# Side-chain changes at the interface between a minibinder and Q8LAR0

The target was the protein with UniProt accession Q8LAR0, modelled with this sequence: FNDGLLPNGDFELGPRHSDMKGTQVINITAIPNWELSGFVEYIPSGHKQGDMILVVPKGAFAVRLGNEASIKQKISVKKGSYYSITFSAARTCAQDERLNVSVAPHHAVMPIQTVYSSSGWDLYSWAFKAQSDYADIVIHNPGVEEDPACGPLIDGVAMRALFPPRPTNKNILKNGGFEEGPWVLPNISSGVLIPPNSIDDHSPLPGWMVESLKAVKYIDSDHFSVPQGRRAVELVAGKESAVAQVVRTIPGKTYVLSFSVGDASNACAGSMIVEAFAGKDTIKVPYESKGKGGFKRSSLRFVAVSSRTRVMFYSTFYAMRNDDFSSLCGPVIDDVKLLSARRP

The starting design was a minibinder of 92 residues: SKVTLRIEFTVPDPETAEKIAEFLKDAIEWLAELLGLEVEIEVEVRGDTVIVTIKIKGDPEEIEILIKLLLGYLEDFAAKLGAKVEVEVERE

Folding the sequences together gives this model.
């Protein structure tokens, strides 16, 4: 497997006309590289359905998953390795929509929301550990509506091999620069949503857990301002936005947690506060954002009281971007280091 | 209203050219049916080069949607395959 779009992951190779009834795909193998089930449509960008115009963010075509619909592709993988899946999705109906992404026996249900970008399309991500030399990747709409076509649009299905970094003798915090993460589609500037997760071996952001109720956003330096390197995390809006990592520490030993707080140059202006935690020790870091990029460093010195210390970054910043008034935004975290301090 | 499209694309090998021509013709017929347009499609394959001529009749707004969709698709397609694509549009 090579990182990037799955074979026909952008759906630009479509079914034959004879396998279609209008936009509905009748033959379960009609879309090259994909096996279908349930009510599936192949949608050209600009297609009208009632009062709705369906617009595709990349290329000319996308797939719409109606009632109980799924798409499946078998991919060769390396047993024991980790992979992230990224895909674009948008809802097409008035009610809440969701997608179930799975590689058996693991899955995640992802609510499709409209508050993260003004286009209605967001990039979603999930991760899995390969249990064999093949992975059956399934994206499924479990919904059943009176209109059988009702369901999310999907485009741009991609996969990336993840190589989780290990702590070093100097920095005991893994992936503190966020340089290891999901595939970022080159022509899409919305960032990648990282959903809440309960275990870090299913996180598309290795070493980190999203411990809030809301997703965080993985951003790249080609489309955003980042404090260090090529990647960062935006703690996007909501009453709870948090990422955390548990590290091994030595009780009684002094450590310094250092990190950057900034803005993504995405017109996210306001008075931001990021709370950083190391166990029970905390610091509140104010950042006055003008939405034009920039960052400041902060640190928290603490004495470990346990062999395991939870490091967390937390924000309750709630605002829309000043340039579209419809996309949630928040502070950026990057360049996180946890170092032992010298004894006096 | 009436529009003629001439699409010329060059790909790595003749087998690929023929597959693309067949797919493009089928896709255009499908899209024309969805948009309520009347189309005549002629395909000529010369080695690794395919020439597709499309004569479109119908509602001017729907014709422009089809043209926009095809141009966008062909541009993305050419970028992915490293193909050369030339498109001429003649509106009558």
């Amino acid at each position: 497997f090579n990182d990037g779009l799955l074979p026909n992951g952008d759906f630009e190779l479509g079914p034959r006309h004879s396998d279609m009834k209008g936009t509905q795909v009748i033959n379960i193998t009609a879309i090259p590289n994909w096996e279908l089930s349930g009510f599936v449509e192949y949608i050209p960008s600009g297609h009208k359905q009632g009062d709705m115009i369906l617009v595709v963010p990349k290329g000319a075509f996308a797939v719409r998953l109606g009632n109980e619909a799924s798409i499946k592709q078998k991919i060769s993988v390396k047993k024991g390795s980790y992979y992230s899946i990224t895909f674009s999705a948008a809802r097409t109906c008035a009610q809440d929509e969701r997608l179930n992404v799975s590689v058996a026996p693991h899955h995640a249900v992802m609510p499709i929301q409209t508050v993260y970008s003004s286009s209605g399309w967001d990039l979603y991500s999930w991760a899995f550990k390969a249990q064999s030399d093949y992975a059956d990747i399934v994206i499924h709409n479990p919904g059943v509506e009176e209109d059988p076509a009702c369901g999310p649009l999907i485009d741009g299905v991609a996969m990336r091999a993840l190589f989780p970094p290990r702590p070093t003798n100097k920095n005991i915090l893994k992936n503190g620069g966020f340089e290891e993460g999901p595939w970022v589609l080159p022509n899409i500037s919305s960032g990648v949503l990282i959903p809440p997760n309960s275990i870090d071996d299913h996180s598309p952001l290795p070493g980190w857990m999203v411990e809030s109720l809301k997703a965080v956003k993985y951003i790249d330096s080609d489309h955003f301002s980042v404090p260090q390197g090529r990647r960062a995390v935006e703690l996007v809006a909501g009453k709870e936005s948090a990422v955390a990592q548990v590290v091994r520490t030595i009780p009684g030993k002094t450590y310094v947690l250092s990190f950057s707080v900034g803005d993504a140059s995405n017109a996210c202006a306001g008075s931001m506060i990021v709370e950083a935690f190391a166990g029970k020790d905390t610091i509140k870091v104010p950042y006055e954002s003008k939405g034009k990029g920039g960052f400041k460093r902060s640190s928290l010195r603490f004495v470990a009281v346990s062999s395991r210390t939870r490091v967390m970054f937390y924000s309750t910043f709630y605002a829309m971007r000043n340039d579209d008034f419809s996309s949630l935004c928040g502070p950026v975290i990057d360049d996180v280091k946890l170092l032992s301090a010298r004894r006096p | 209203s009436k529009v003629t499209l001439r699409i010329e694309f060059t790909v790595p090998d003749p087998e690929t050219a023929e597959k693309i021509a067949e797919f493009l013709k089928d896709a255009i017929e499908w899209l024309a049916e969805l948009l309520g347009l009347e189309v005549e499609i002629e395909v000529e394959v010369r080695g690794d080069t395919v020439i597709v001529t499309i004569k479109i009749k119908g509602d001017p707004e729907e014709i422009e949607i089809l043209i926009k969709l095809l141009l966008g698709y062909l541009e993305d397609f050419a970028a992915k395959l490293g193909a050369k694509v030339e498109v001429e549009v003649e509106r009558e």

The site combined target strand residues, including Y42, P44 and F61, with loops carrying D10 to H17, M20 to T23, and G59 and A60. Helix 1 of the starting binder met R16, H17 and the surface running from M20 across to P44 and F61. Helix 2 lay against P44, A60 and F61 and extended toward the acidic D10 and E12. Every structure and outcome described here was computed by prediction, and none was measured in a laboratory.

## The H17 and G59 loops

In trial 1, the change D26L made predicted affinity fall sharply. The binder's D26, on helix 1, had rested against target R16 and H17 and formed a hydrogen bond with the H17 backbone. With leucine there, the model found no reliable placement for the binder. A leucine side chain cannot accept a hydrogen bond, so the change probably removed a polar anchor. The starting design remained the running best.

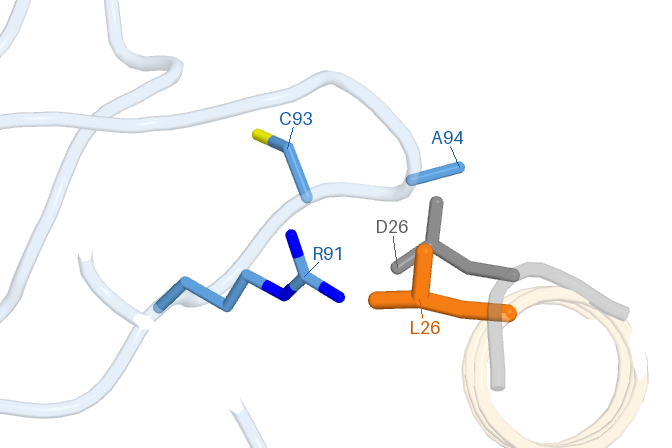
D26L is shown with the old binder overlaid on the new pose, the old side chain in gray, the new one in orange, and target R91, C93 and A94 in blue. Throughout, dashed lines are the polar contacts of just the one model drawn; a bond that most other predictions lack is treated as absent in the text.

Trial 2 introduced G72V on helix 2, and the design came out ahead in the prediction. Glycine had made no lasting contact with the target, whereas valine lay against target G59. A glycine leaves its backbone exposed, and a small nonpolar side chain may have suited that surface. Replacing the binder's flexible glycine may also have steadied the helix. V72 was carried forward.

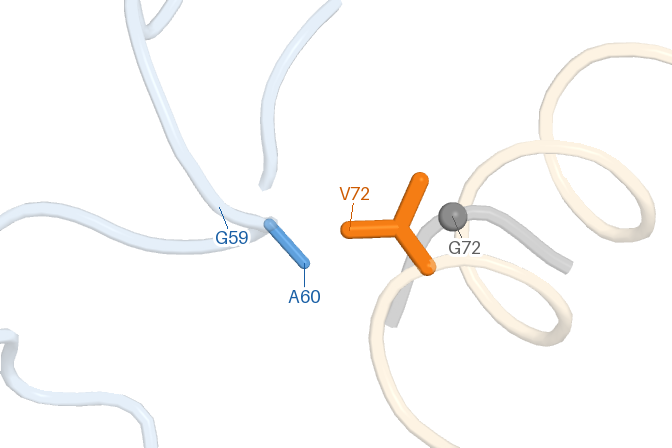
G72V is shown beside target G59 and A60.

## Helix 1 and the surface around F61

With A27Y, in trial 3, the binder was far less likely to bind, by the model. The helix 1 alanine had no consistent target contact, and the tyrosine variant could not be docked with confidence. Its long, rigid ring may not have fitted the available space, although there were no dependable contacts to confirm this. The change was dropped.

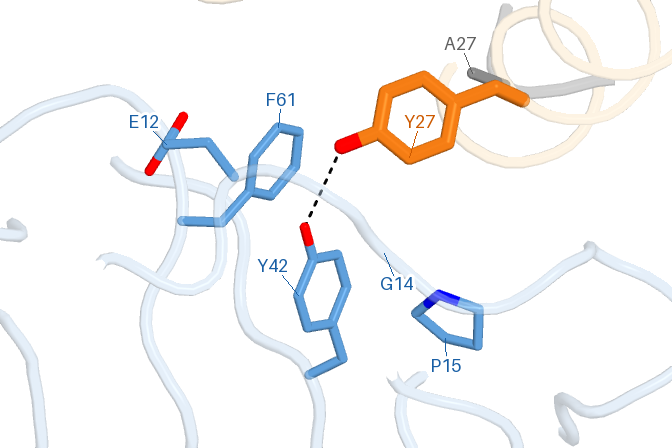
A27Y is shown with target E12, G14, P15, Y42 and F61.

Trial 4 tested W30Y, and predicted affinity fell steeply. The binder's W30 had touched target H17, M20, T23, Y42, P44 and F61 while hydrogen bonding to the backbone of G22. Tyrosine left the arrangement of the complex uncertain. Although also aromatic, it probably could not reproduce the broad face of the indole together with its well-placed NH donor. W30 was retained.

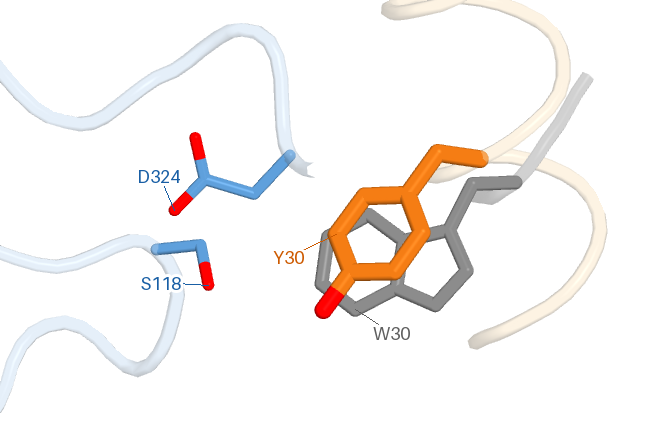
W30Y is shown with target S118 and D324, the old binder overlaid on the new pose.

In trial 5, A27L put the design far ahead in the prediction. Leucine reached target F61, which alanine had not steadily contacted. On helix 2, the binder's Y73 also gained a hydrogen bond to the target E12 backbone and contacts with E12 and A60. Taken with trial 3, this suggested a gap that alanine underfilled and that a pliable aliphatic side chain could occupy more comfortably than tyrosine. L27 joined V72 in the running best.

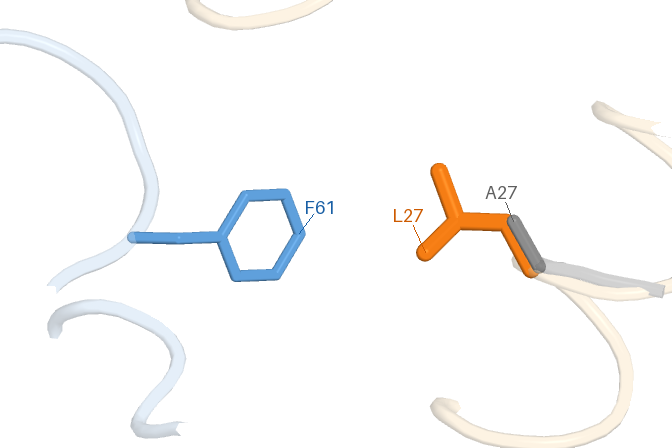
A27L is shown next to target F61.

## Helix 1 between the G14–H17 loop and P44

The change in trial 6 was D26N, which left the design far behind in the prediction. Asparagine kept none of the aspartate's steady contacts with target R16 and H17. Other interactions went too: binder W30 lost target T23, binder E33 lost its hydrogen bond to H17, and binder Y73 lost its bond to the E12 backbone. Binder L34 did gain a contact with target H47. Because asparagine is nearly the shape of aspartate, and leucine had also fared badly, the negative charge seemed to matter, plausibly by strengthening the backbone hydrogen bond and complementing nearby R16. D26 stayed.

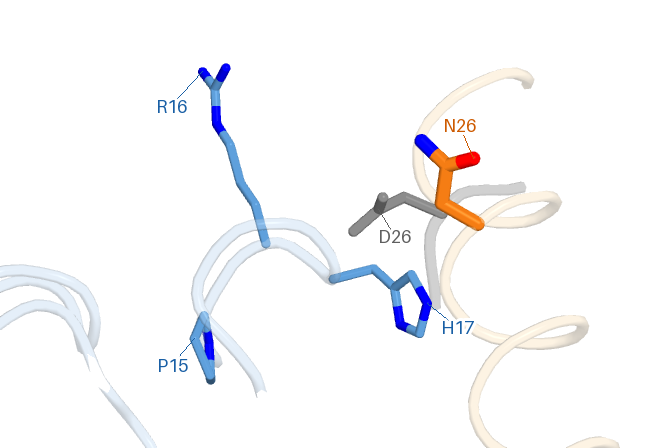
D26N is shown with target P15, R16 and H17.

Trial 7 made F23Y, and predicted affinity was essentially unchanged. The binder's F23 had no persistent partner on the target, while tyrosine formed a hydrogen bond to the backbone of target G14. Binder V72 gained contact with target A60, but Y73 lost both its A60 contact and its bond to the E12 backbone. These gains and losses may have cancelled, and the change was not kept.

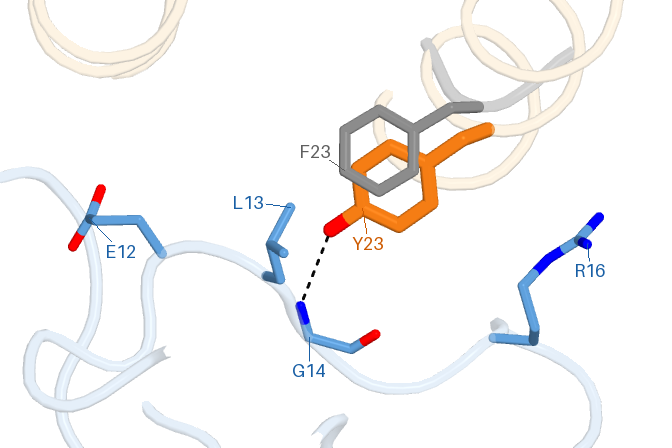
F23Y is shown with target E12, L13, G14 and R16.

After L31W, in trial 8, the binder was much less likely to bind, by the model. Leucine had sat against target P44, and tryptophan contacted F61 instead. The binder's L27 and W30 already touched F61, so another large ring may have crowded them while giving up a useful nonpolar contact with the proline. The running best kept L31.

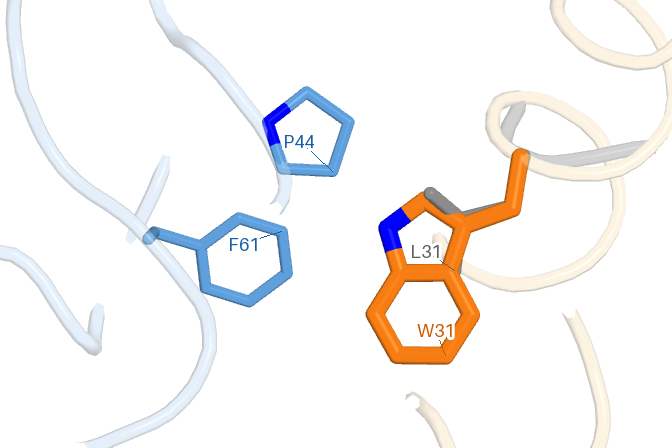
L31W is shown with target P44 and F61.

Trial 9 examined F23H, and predicted affinity rose. Neither phenylalanine nor histidine held a steady contact with the target, and binder Y73 lost its packing and backbone hydrogen bond with target E12. The contacts therefore did not explain the gain. A smaller, more polar ring may simply have been better tolerated at the margin of the interface. H23 was carried forward with L27 and V72.

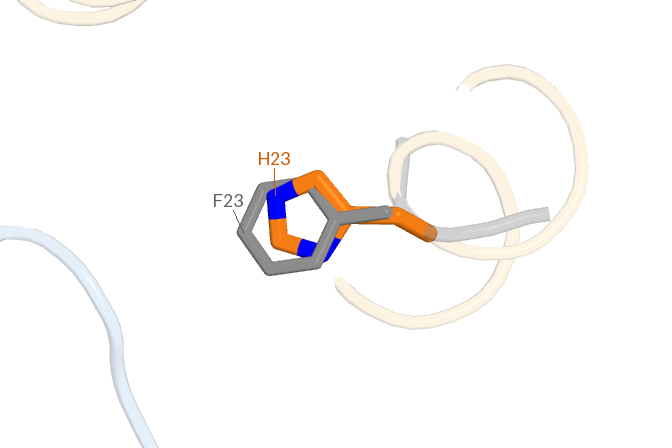
F23H is shown with no target residue near enough to be drawn.

## The E12 loop and the aromatic patch at Y42 and F61

Trial 10 combined E61W and Y73K on helix 2, and the pair came out far behind in the prediction. Binder position 61 only grazed target K48, whether as glutamate or tryptophan. At position 73, lysine hydrogen bonded to the target E12 backbone but gave up the tyrosine's contact with target F61. Binder D26 gained a salt bridge to target R16, and V72 reached A60. However, binder L34 lost target P44, and L69 lost S45 and F61. Lost packing may have outweighed the added polar bonds, but neither change was tested alone. Both were discarded.

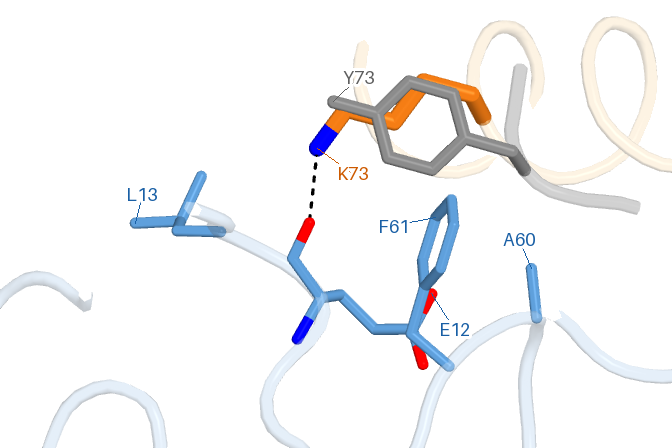
Y73K is shown with target E12, L13, A60 and F61.

Trial 11, W30A, brought a large fall in predicted affinity. A methyl group replaced the indole that had spanned the target from H17 to F61 and bonded to the G22 backbone, and no trustworthy complex emerged. Together with W30Y, this pointed to tryptophan as a central anchor that neither smaller residue could replace. The running best was unaltered.

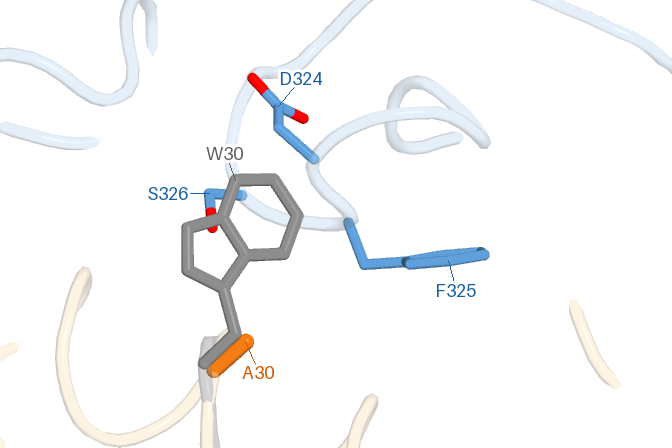
W30A is shown with target D324, F325 and S326, the old binder overlaid on the new pose.

In trial 12, Y73R and K80N together made the binder far less likely to bind, by the model. Arginine preserved contact with target F61 and added hydrogen bonds to Y42 and the E12 backbone. Asparagine at binder position 80 lost the lysine's salt bridge with target D10 and found no steady substitute. Binder V72 gained target A60, but L34 parted from P44, L69 from F61, and binder E62 lost a salt bridge to target K48. Removing a positive charge beside D10 could have been costly, as could partly burying an arginine, and the trial could not separate these effects. Neither change was kept.

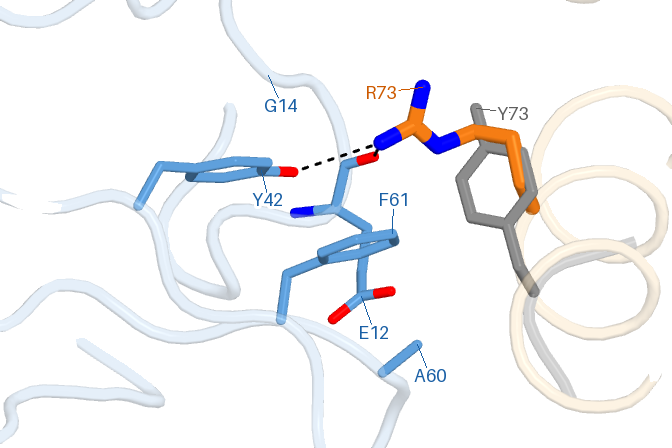
Y73R is shown with target E12, G14, Y42, A60 and F61.

Trial 13 paired Y73W with F77M, and predicted affinity rose slightly. Tryptophan maintained the contact with target F61, lay against E12 and hydrogen bonded to its backbone. Methionine settled against target E12 and L13, where phenylalanine had only brushed L13. Binder V72 gained target A60, while L69 lost F61. The indole offered aromatic packing and a hydrogen bond donor in one side chain, and flexible methionine may have followed the loop more closely. The small gain could not be assigned to either alone, and both entered the running best.

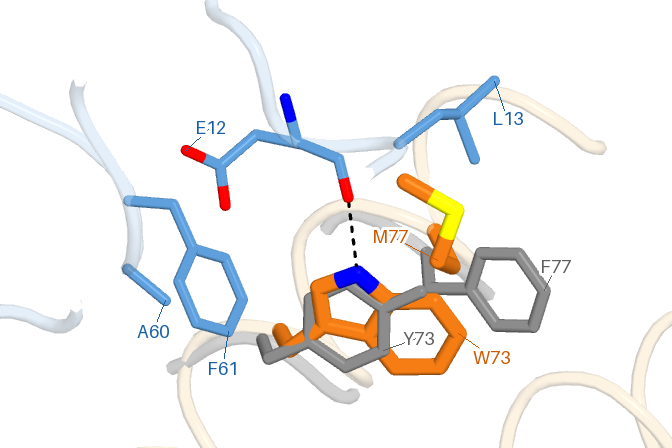
Y73W and F77M are shown with target E12, L13, A60 and F61.

## The edge at G22 and T23

With L34Q, in trial 14, the design came out about level in the prediction. The helix 1 leucine had contacted target G22, T23 and P44, whereas glutamine touched only G22. This suggested that the lost packing contributed little, or that a polar side chain compensated by interacting with water. L34 was retained.

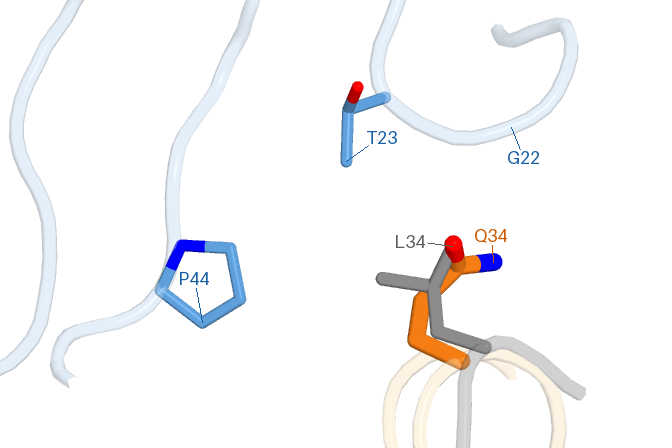
L34Q is shown with target G22, T23 and P44.

## The interface as a whole

The best design in the series was that of trial 13, which carried F23H, A27L, G72V, Y73W and F77M. It came out far ahead of the start in the prediction, with a confidently modelled interface.

Its sequence was: SKVTLRIEFTVPDPETAEKIAEHLKDLIEWLAELLGLEVEIEVEVRGDTVIVTIKIKGDPEEIEILIKLLLVWLEDMAAKLGAKVEVEVERE

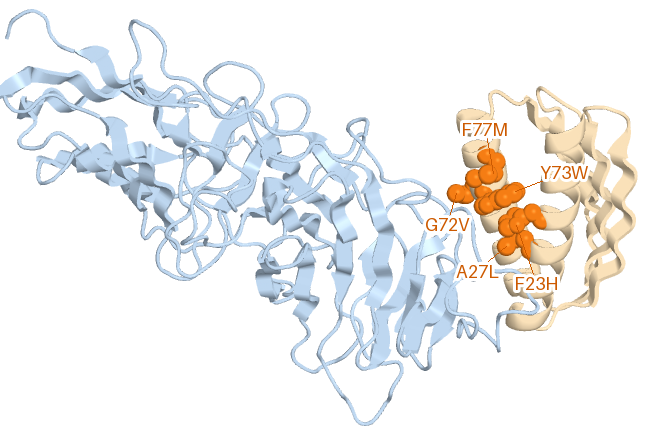
The whole final complex is shown with the target in pale blue, the binder in pale orange, and side chains that differ from the start as orange spheres.

On binder helix 1, the predictions favored aspartate at 26, bonded to the target H17 backbone, and tryptophan at 30, spanning the surface from H17 to F61. Leucines at 27 and 31 supplied moderately sized nonpolar contacts with target F61 and P44. Histidine was preferred at 23 for no evident structural reason, and position 34 tolerated glutamine.

On helix 2, the predictions favored valine at 72 against target G59 and A60 and, by a small margin, tryptophan at 73 with methionine at 77 along E12, L13 and F61. The best design also kept K80 paired with target D10, although that bridge was never tested alone.

The predictions argued against neutralizing D26, shrinking W30, or placing large aromatic rings at 27 or 31. Lysine and arginine at 73 also looked unfavorable, but only on the evidence of paired changes. New hydrogen bonds were no guarantee of higher predicted affinity, and the model generally favored designs that preserved the helix 1 anchors and added well-fitted packing around them.